The target was a DUF6894 domain-containing protein from the Rhizobium/Agrobacterium group.

Target sequence: MTEFYFNIVTAAGTILDDEGTDLRDLDIAQTQAVKDVRALMSDAILGGRDISGRVVEICDSSGEVLRTVPFMDTFTRES

Starting antibody Fv, numbered sequentially along each chain: VH: EVTLKESGPALVKPTQTLTLTCTFSGFSLDTRGNAVGWIRQPPGKALEWLANIYLKDKKNYNPSLKNRLTISKDTSKNQVVLTMTNMDPVDTATYYCARIESRGLDVWGQGTMVTVSS VL: DIQMTQSPSSLSASVGDRVTITCLASEDVGYSLAWYQQKPGKAPKLLIYAAFLLQSGVPSRFSGSGSGTDYTLTISSLQPEDFATYYCQQSYDYPWTFGGGTKVEIK

Modelled complex:
Amino acid sequence: MTEFYFNIVTAAGTILDDEGTDLRDLDIAQTQAVKDVRALMSDAILGGRDISGRVVEICDSSGEVLRTVPFMDTFTRES
Amino acid sequence: EVTLKESGPALVKPTQTLTLTCTFSGFSLDTRGNAVGWIRQPPGKALEWLANIYLKDKKNYNPSLKNRLTISKDTSKNQVVLTMTNMDPVDTATYYCARIESRGLDVWGQGTMVTVSS
Amino acid sequence: DIQMTQSPSSLSASVGDRVTITCLASEDVGYSLAWYQQKPGKAPKLLIYAAFLLQSGVPSRFSGSGSGTDYTLTISSLQPEDFATYYCQQSYDYPWTFGGGTKVEIK
């Protein structure tokens, strides 16, 4: 188990995850991030907002960014 | 305002040990999301990453400089120190320290030129 | 080590031109890619991080795109102050590595 922090980079600044989440590995952390991002975008769409320009940074307890997941990369747009 | 400044000798003789100090302000290494890195640039050449240091004393070194580098921090003084042993004329370069945020080197010091010569 | 290959190594362009600089990574670096501008005698300045995010204070004529192994920095309308050398840098894996640089000269 490793503690991961899911920070959200927005145009106005970075929203820090102060709590952290114990997960088995980085692949699971990325799967969790994708799920959470889709939920955030769903809520934003209901409010008439497009937040797809944001990015999640998956960090370790030292603060090092291990993976960067753009919101736009969590779904497929119809062409 | 975030600033960083490098200090150390301008001239070093071959085989001597170089010690460089990065003194910074406007952020703390006690906070997740902030780190400091060292980068060098030989005259007229490309940038080369040397080392970085994160919270909880997590350190990473360029393996091409095997066992020559040591990075440390003094959080109470807002300082990061880089030591490089067995200096050689090929190590002549401008040495920079920089803040790392979101995997970018987002604020750089002005750099300090270190010449290695007899 | 992940090798970063920039092209072209140098270019000349006129004020107002669209300039495109390419960075090719020897393996997938995802979105862990940054672009820097460096003027003679000065420290580098961060332009783009996360492959496409514009750093605060950087003019909107700069943009980054790409993922995987192929990355592009675009200057939509070249200005006289954009005369500089540009570097890409990957932070996906250690050692962090920079491209060889692209020198942009004004015609």

All structures and binding outcomes described here were predicted by computation, and none was measured.

The first mutant changed heavy-chain R to W at position 32 and G to L at position 33. R32 had contacted target Y5, S61, G63 and the D17 backbone, while G33 grazed target G63. The mutant came out far behind the starting design in the prediction. It could not be placed reliably, possibly because the added bulk did not fit.

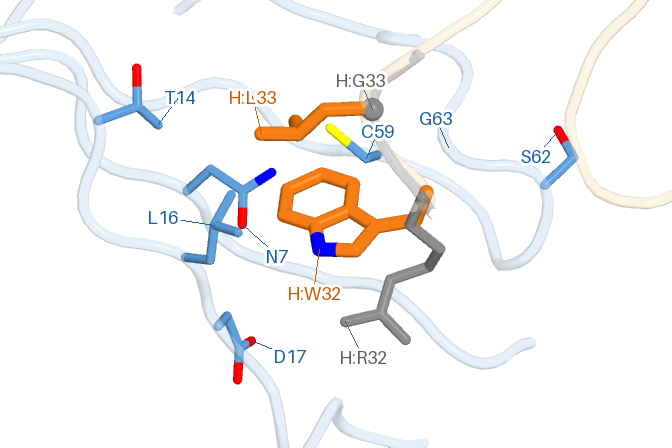
Heavy-chain R to W at position 32 and G to L at position 33 (old gray, new orange), overlaid on the earlier pose near target D17, S62 and G63 (blue). Throughout, dashed lines are the polar contacts of just the one model drawn; the text counts only contacts that most of the models share.

Heavy-chain E to H at position 101 and L to F at position 105 replaced residues without persistent target contacts. Predicted binding was essentially unchanged. Neither new side chain engaged the target, which probably explained the tolerance.

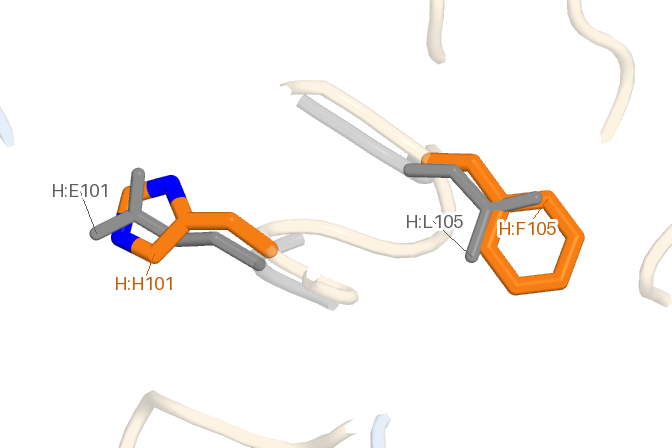
Heavy-chain E to H at position 101 and L to F at position 105, with no target residue near enough to show.

Heavy-chain N to R at position 60 accompanied R to K at position 103. N60 had brushed target E64, while R103 formed a salt bridge with E64 and contacted target V65. This mutant performed about as well as the starting design in silico. K103 kept the V65 contacts and R60 took over the salt bridge, suggesting an even exchange.

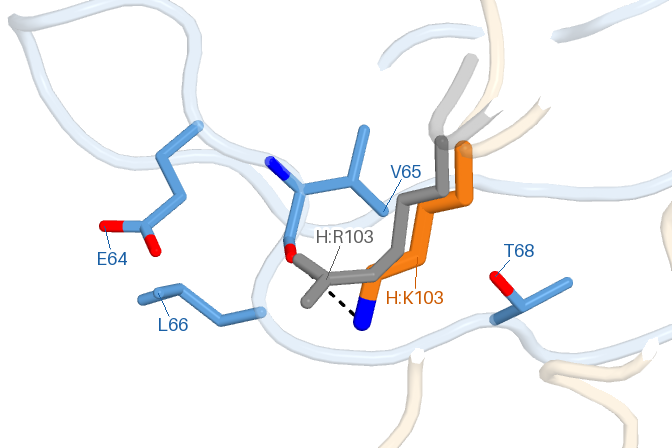
Heavy-chain R to K at position 103, beside target E64 and V65.

Heavy-chain L to S at position 55 was paired with S to H at position 102. L55 had rested against target S62 and bonded to its backbone, and S102 had hydrogen-bonded to target E57. The pair was predicted to stabilize the complex and became the running best. H102 kept the E57 bond while packing against target V9 and E57, and both S55 and heavy-chain G33 bonded to the S62 backbone. A ring that supplies both packing and hydrogen bonding plausibly helped, although neither edit was tested alone.

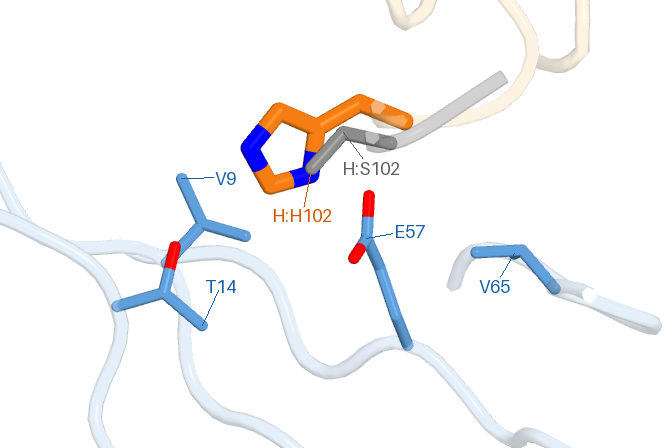
Heavy-chain S to H at position 102, near target V9 and E57.

In the light chain, L to W at position 53 was combined with Y to H at position 94. L53 had touched target V55, and Y94 had packed against and hydrogen-bonded to target E64. The mutant substantially underperformed the running best in silico. W53 additionally reached target V9, T10 and G53, H94 kept only the hydrogen bond, and heavy-chain H102 lost V9. The wider reach may not have offset the packing lost elsewhere.

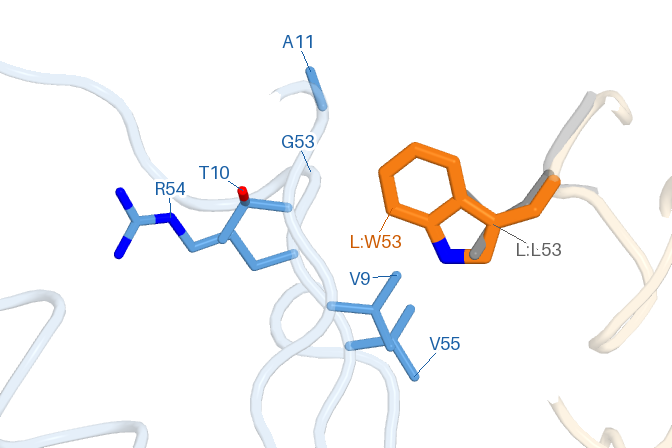
Light-chain L to W at position 53, among target V9, T10, G53 and V55.

Another mutant carried heavy-chain R to F at position 103 and light-chain Y to N at position 94. The old residues had packed against and hydrogen-bonded to target V65 and E64, respectively. It came out behind in the prediction. F103 lay along target V65 through T68 without the backbone hydrogen bond, and the shorter N94 disengaged, so lost polar contacts may have outweighed the new packing.

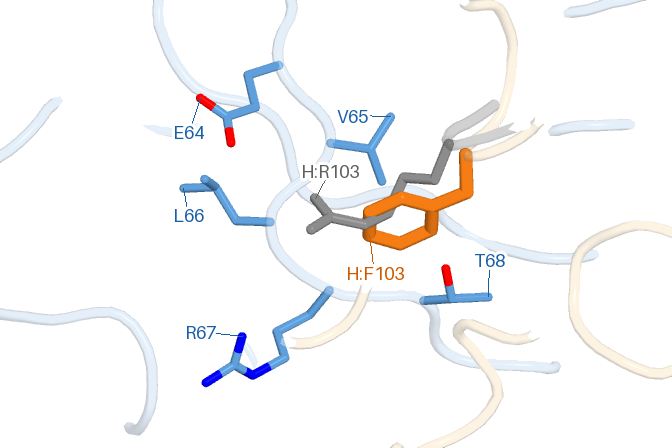
Heavy-chain R to F at position 103, alongside target E64 through T68.

Heavy-chain Y to W at position 54 was joined by light-chain L to W at position 53. Y54 had lain against target G63 and E64, and L53 against target V55. A large destabilization was predicted. No dependable binding arrangement emerged, leaving no contacts to explain it.

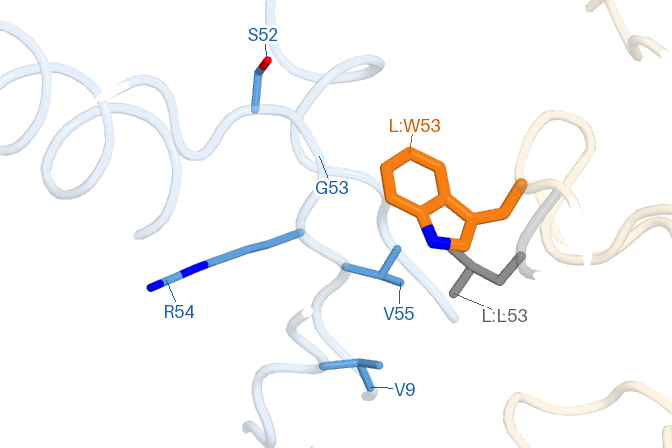
Light-chain L to W at position 53, near target V9, G53 and V55.

Light-chain L to I at position 53 came with D to S at position 93. L53 had contacted target V55, whereas D93 had no lasting partner on the target. In silico, the mutant underperformed. I53 still met V55 and S93 remained unengaged, so the contacts did not explain the decline.

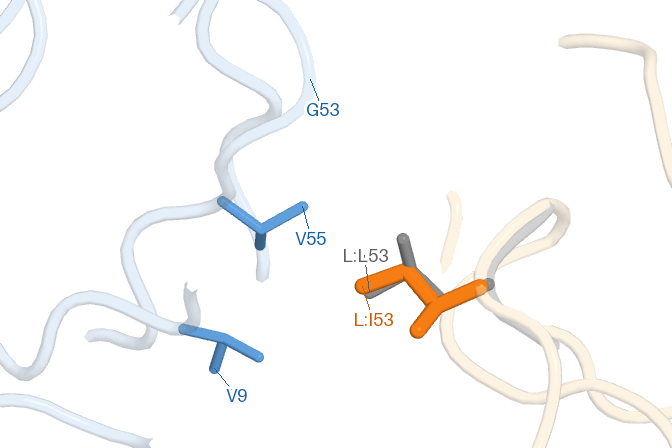
Light-chain L to I at position 53, beside target V9, G53 and V55.

A single heavy-chain edit, N to Y at position 60, replaced a residue that only skimmed target E64. It was predicted to destabilize the complex. Y60 packed against and hydrogen-bonded to E64, but heavy-chain R32, Y54 and K58 lost contacts with target D17, G63 and S62, respectively. The ring apparently gained its place at their expense.

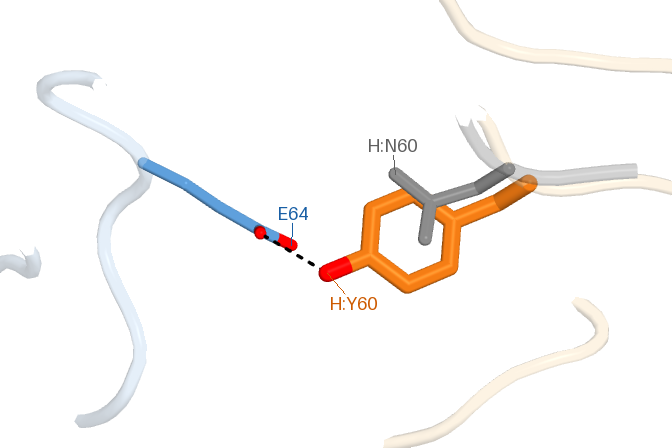
Heavy-chain N to Y at position 60, next to target E64.

Heavy-chain R to A at position 103 was combined with light-chain Y to E at position 92. In the running best, R103 had packed against target V65 and bonded to its backbone, while Y92 packed against and hydrogen-bonded to target R67. The mutant came out ahead in the prediction, and both edits were carried forward. A103 still touched V65, and E92 formed a salt bridge with R67. Adding an acid and removing a positive charge near this target arginine may have improved charge complementarity, though the contributions were not separated.

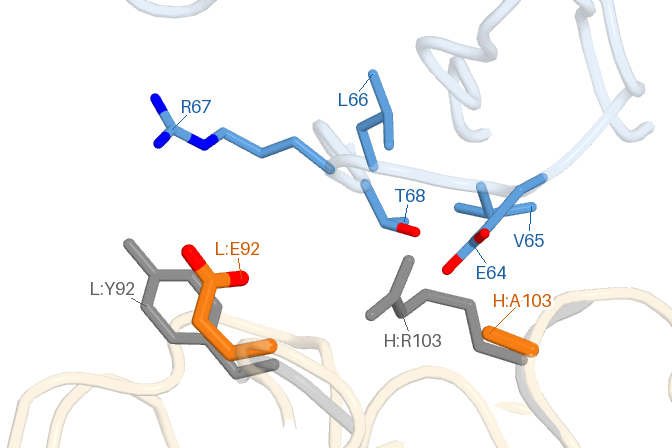
Heavy-chain R to A at position 103 and light-chain Y to E at position 92, with target V65 and R67.

Heavy-chain R to Y at position 32 was tested alone. R32 had by then been resting against target Y5, S61, S62 and G63. This mutant outperformed the running best in silico and replaced it. Y32 kept the S61 to G63 packing, exchanged target Y5 for L16, and hydrogen-bonded to target N7 and the D60 backbone. A ring with a hydroxyl probably suited this partly polar surface. Aromatic character alone might not suffice, although the earlier tryptophan had been confounded by a second edit.

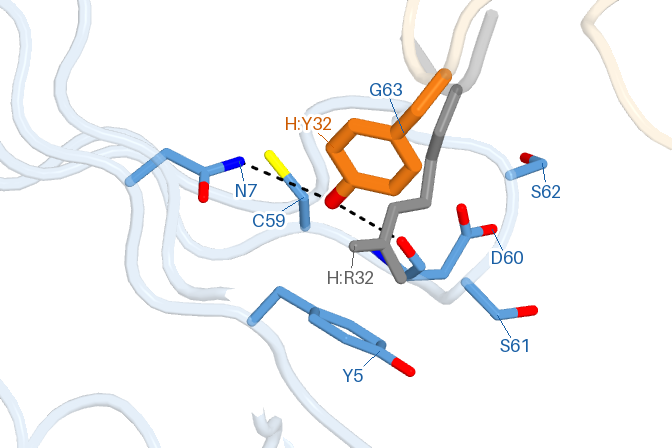
Heavy-chain R to Y at position 32, near target N7 and D60 through G63.

Heavy-chain K to R at position 58 was paired with light-chain L to F at position 53. K58 had formed salt bridges with target D60 and E64 and touched S62, while L53 met target V55. The prediction put this mutant far behind. R58 kept the salt bridges but lost S62, heavy-chain K56 lost its bond to the target S61 backbone, and F53 added target V9. Either larger side chain could have fitted poorly.

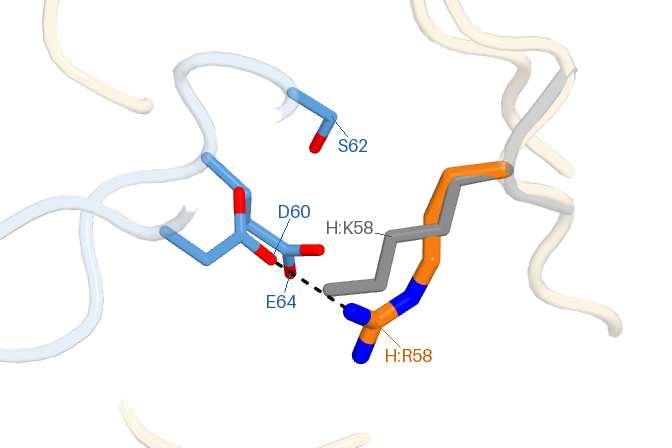
Heavy-chain K to R at position 58, facing target D60, S62 and E64.

Heavy-chain H to G at position 102 was then tried with light-chain L to F at position 53. H102 had engaged target V9 and E57, and L53 target V55. The edits were predicted to destabilize the complex severely. The binder shifted, with G102 scarcely reaching the target and F53 spreading over target V9, T10, A11 and V55. Light-chain F52 lost target P70, and heavy-chain Y32 lost target L16. Removing one ring while adding another may have unseated the interface.

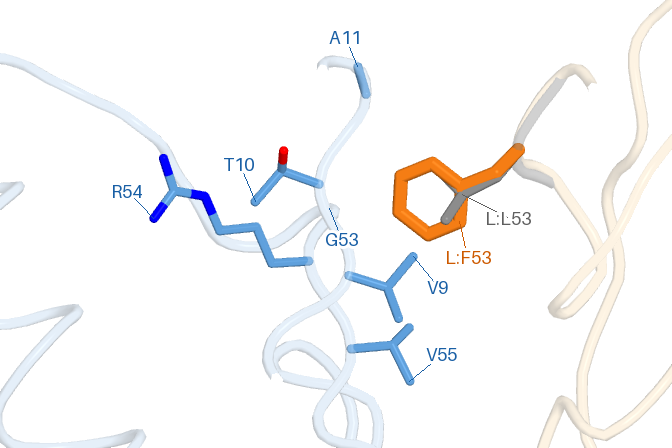
Light-chain L to F at position 53, near target V9, T10, A11 and V55, with the old binder overlaid on the new pose.

Heavy-chain Y to W at position 54 accompanied H to S at position 102. Y54 had contacted target G63 and E64, and H102 target V9 and E57. The mutant underperformed in silico. W54 traded G63 for target S62, while S102 bonded to E57 without the histidine's packing. This was consistent with a useful role for that packing, although the tryptophan could also have contributed.

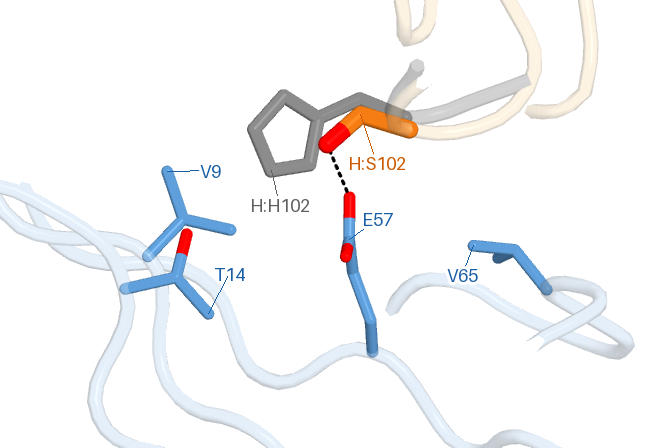
Heavy-chain H to S at position 102, beside target V9 and E57.

Heavy-chain K to S at position 56 was combined with K to D at position 58. K56 had bonded to the target S61 backbone, and K58 had paired with target D60 and E64. This mutant came out far behind in the prediction. Its placement was uncertain, but an aspartate facing those acidic residues would be expected to turn attraction into repulsion.

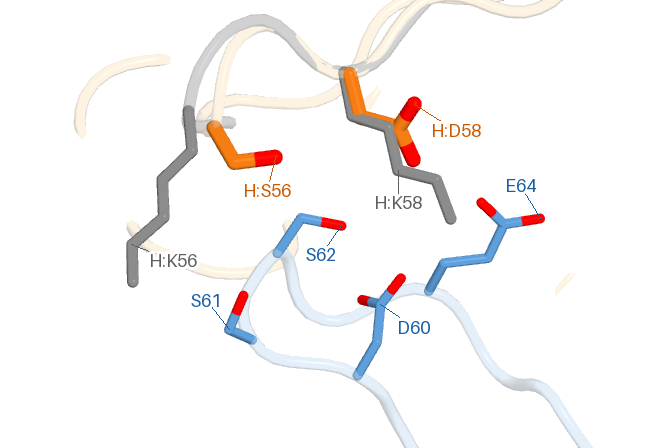
Heavy-chain K to S at position 56 and K to D at position 58, overlaid on the earlier pose near target D60, S61, S62 and E64.

Heavy-chain K to R at position 58 was also tried with A to I at position 103. K58 had contacted target D60, S62 and E64, while A103 now only grazed target V65. Strong destabilization was predicted. I103 packed against V65 and R58 kept the salt bridges, but the S62 packing and the bond from heavy-chain K56 to target S61 again disappeared. The recurrence suggested that lysine's shape mattered as well as its charge, though arginine was never tested alone.

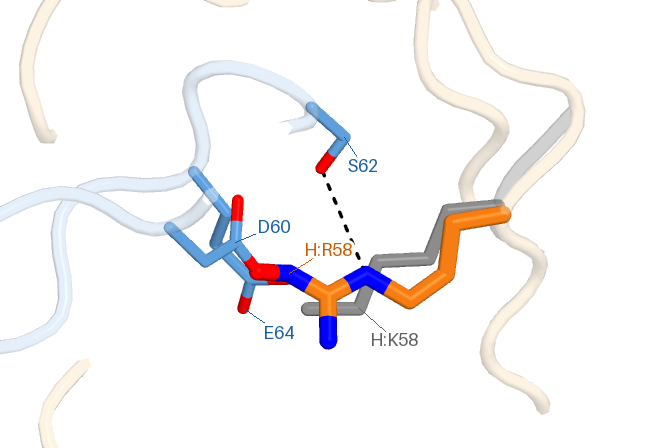
Heavy-chain K to R at position 58, with target D60, S62 and E64.

The overall best design came out far ahead of the start in the prediction. It carried heavy-chain Y32, S55, H102 and A103 together with light-chain E92, and its interface was modelled with confidence.

Final sequence: VH: EVTLKESGPALVKPTQTLTLTCTFSGFSLDTYGNAVGWIRQPPGKALEWLANIYSKDKKNYNPSLKNRLTISKDTSKNQVVLTMTNMDPVDTATYYCARIEHAGLDVWGQGTMVTVSS VL: DIQMTQSPSSLSASVGDRVTITCLASEDVGYSLAWYQQKPGKAPKLLIYAAFLLQSGVPSRFSGSGSGTDYTLTISSLQPEDFATYYCQQSEDYPWTFGGGTKVEIK

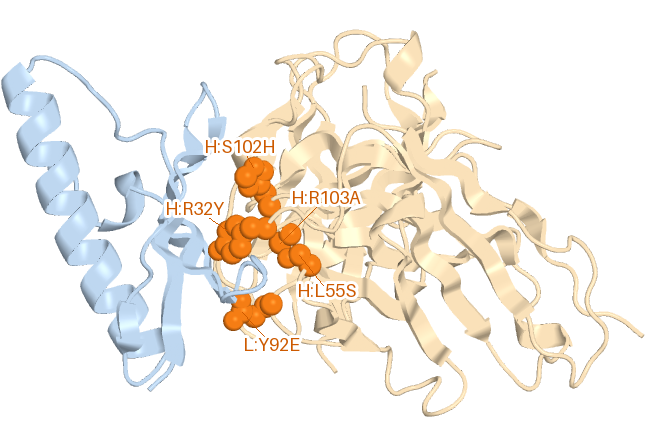
The final complex, with the target pale blue, the binder pale orange and side chains that differ from the start as orange spheres.

The predictions favored a binder that closely complemented the target's D60 to E64 loop. On the heavy chain, this meant tyrosine at position 32 for packing and hydrogen bonding, tyrosine at 54, and lysine at 58 opposite the acids, with G33, S55 and K56 bonding to the loop's backbone. Beyond the loop, they favored heavy-chain histidine at 102 against target V9 and E57, and a small heavy-chain residue at 103 together with a light-chain acid at 92, although the salt bridge to target R67 was not among the final model's contacts. Light-chain Y94 held target E64, while light-chain Y31, F52 and L53 covered target V55, P70 and D73.

The predictions disfavored tyrosine at heavy-chain position 60, combined bulk at heavy-chain positions 32 and 33, and every mutant that replaced heavy-chain Y54 or K58 or light-chain L53 or Y94, though those replacements always came with a second edit. Larger side chains that added contacts generally fared poorly in silico when established contacts were lost in exchange.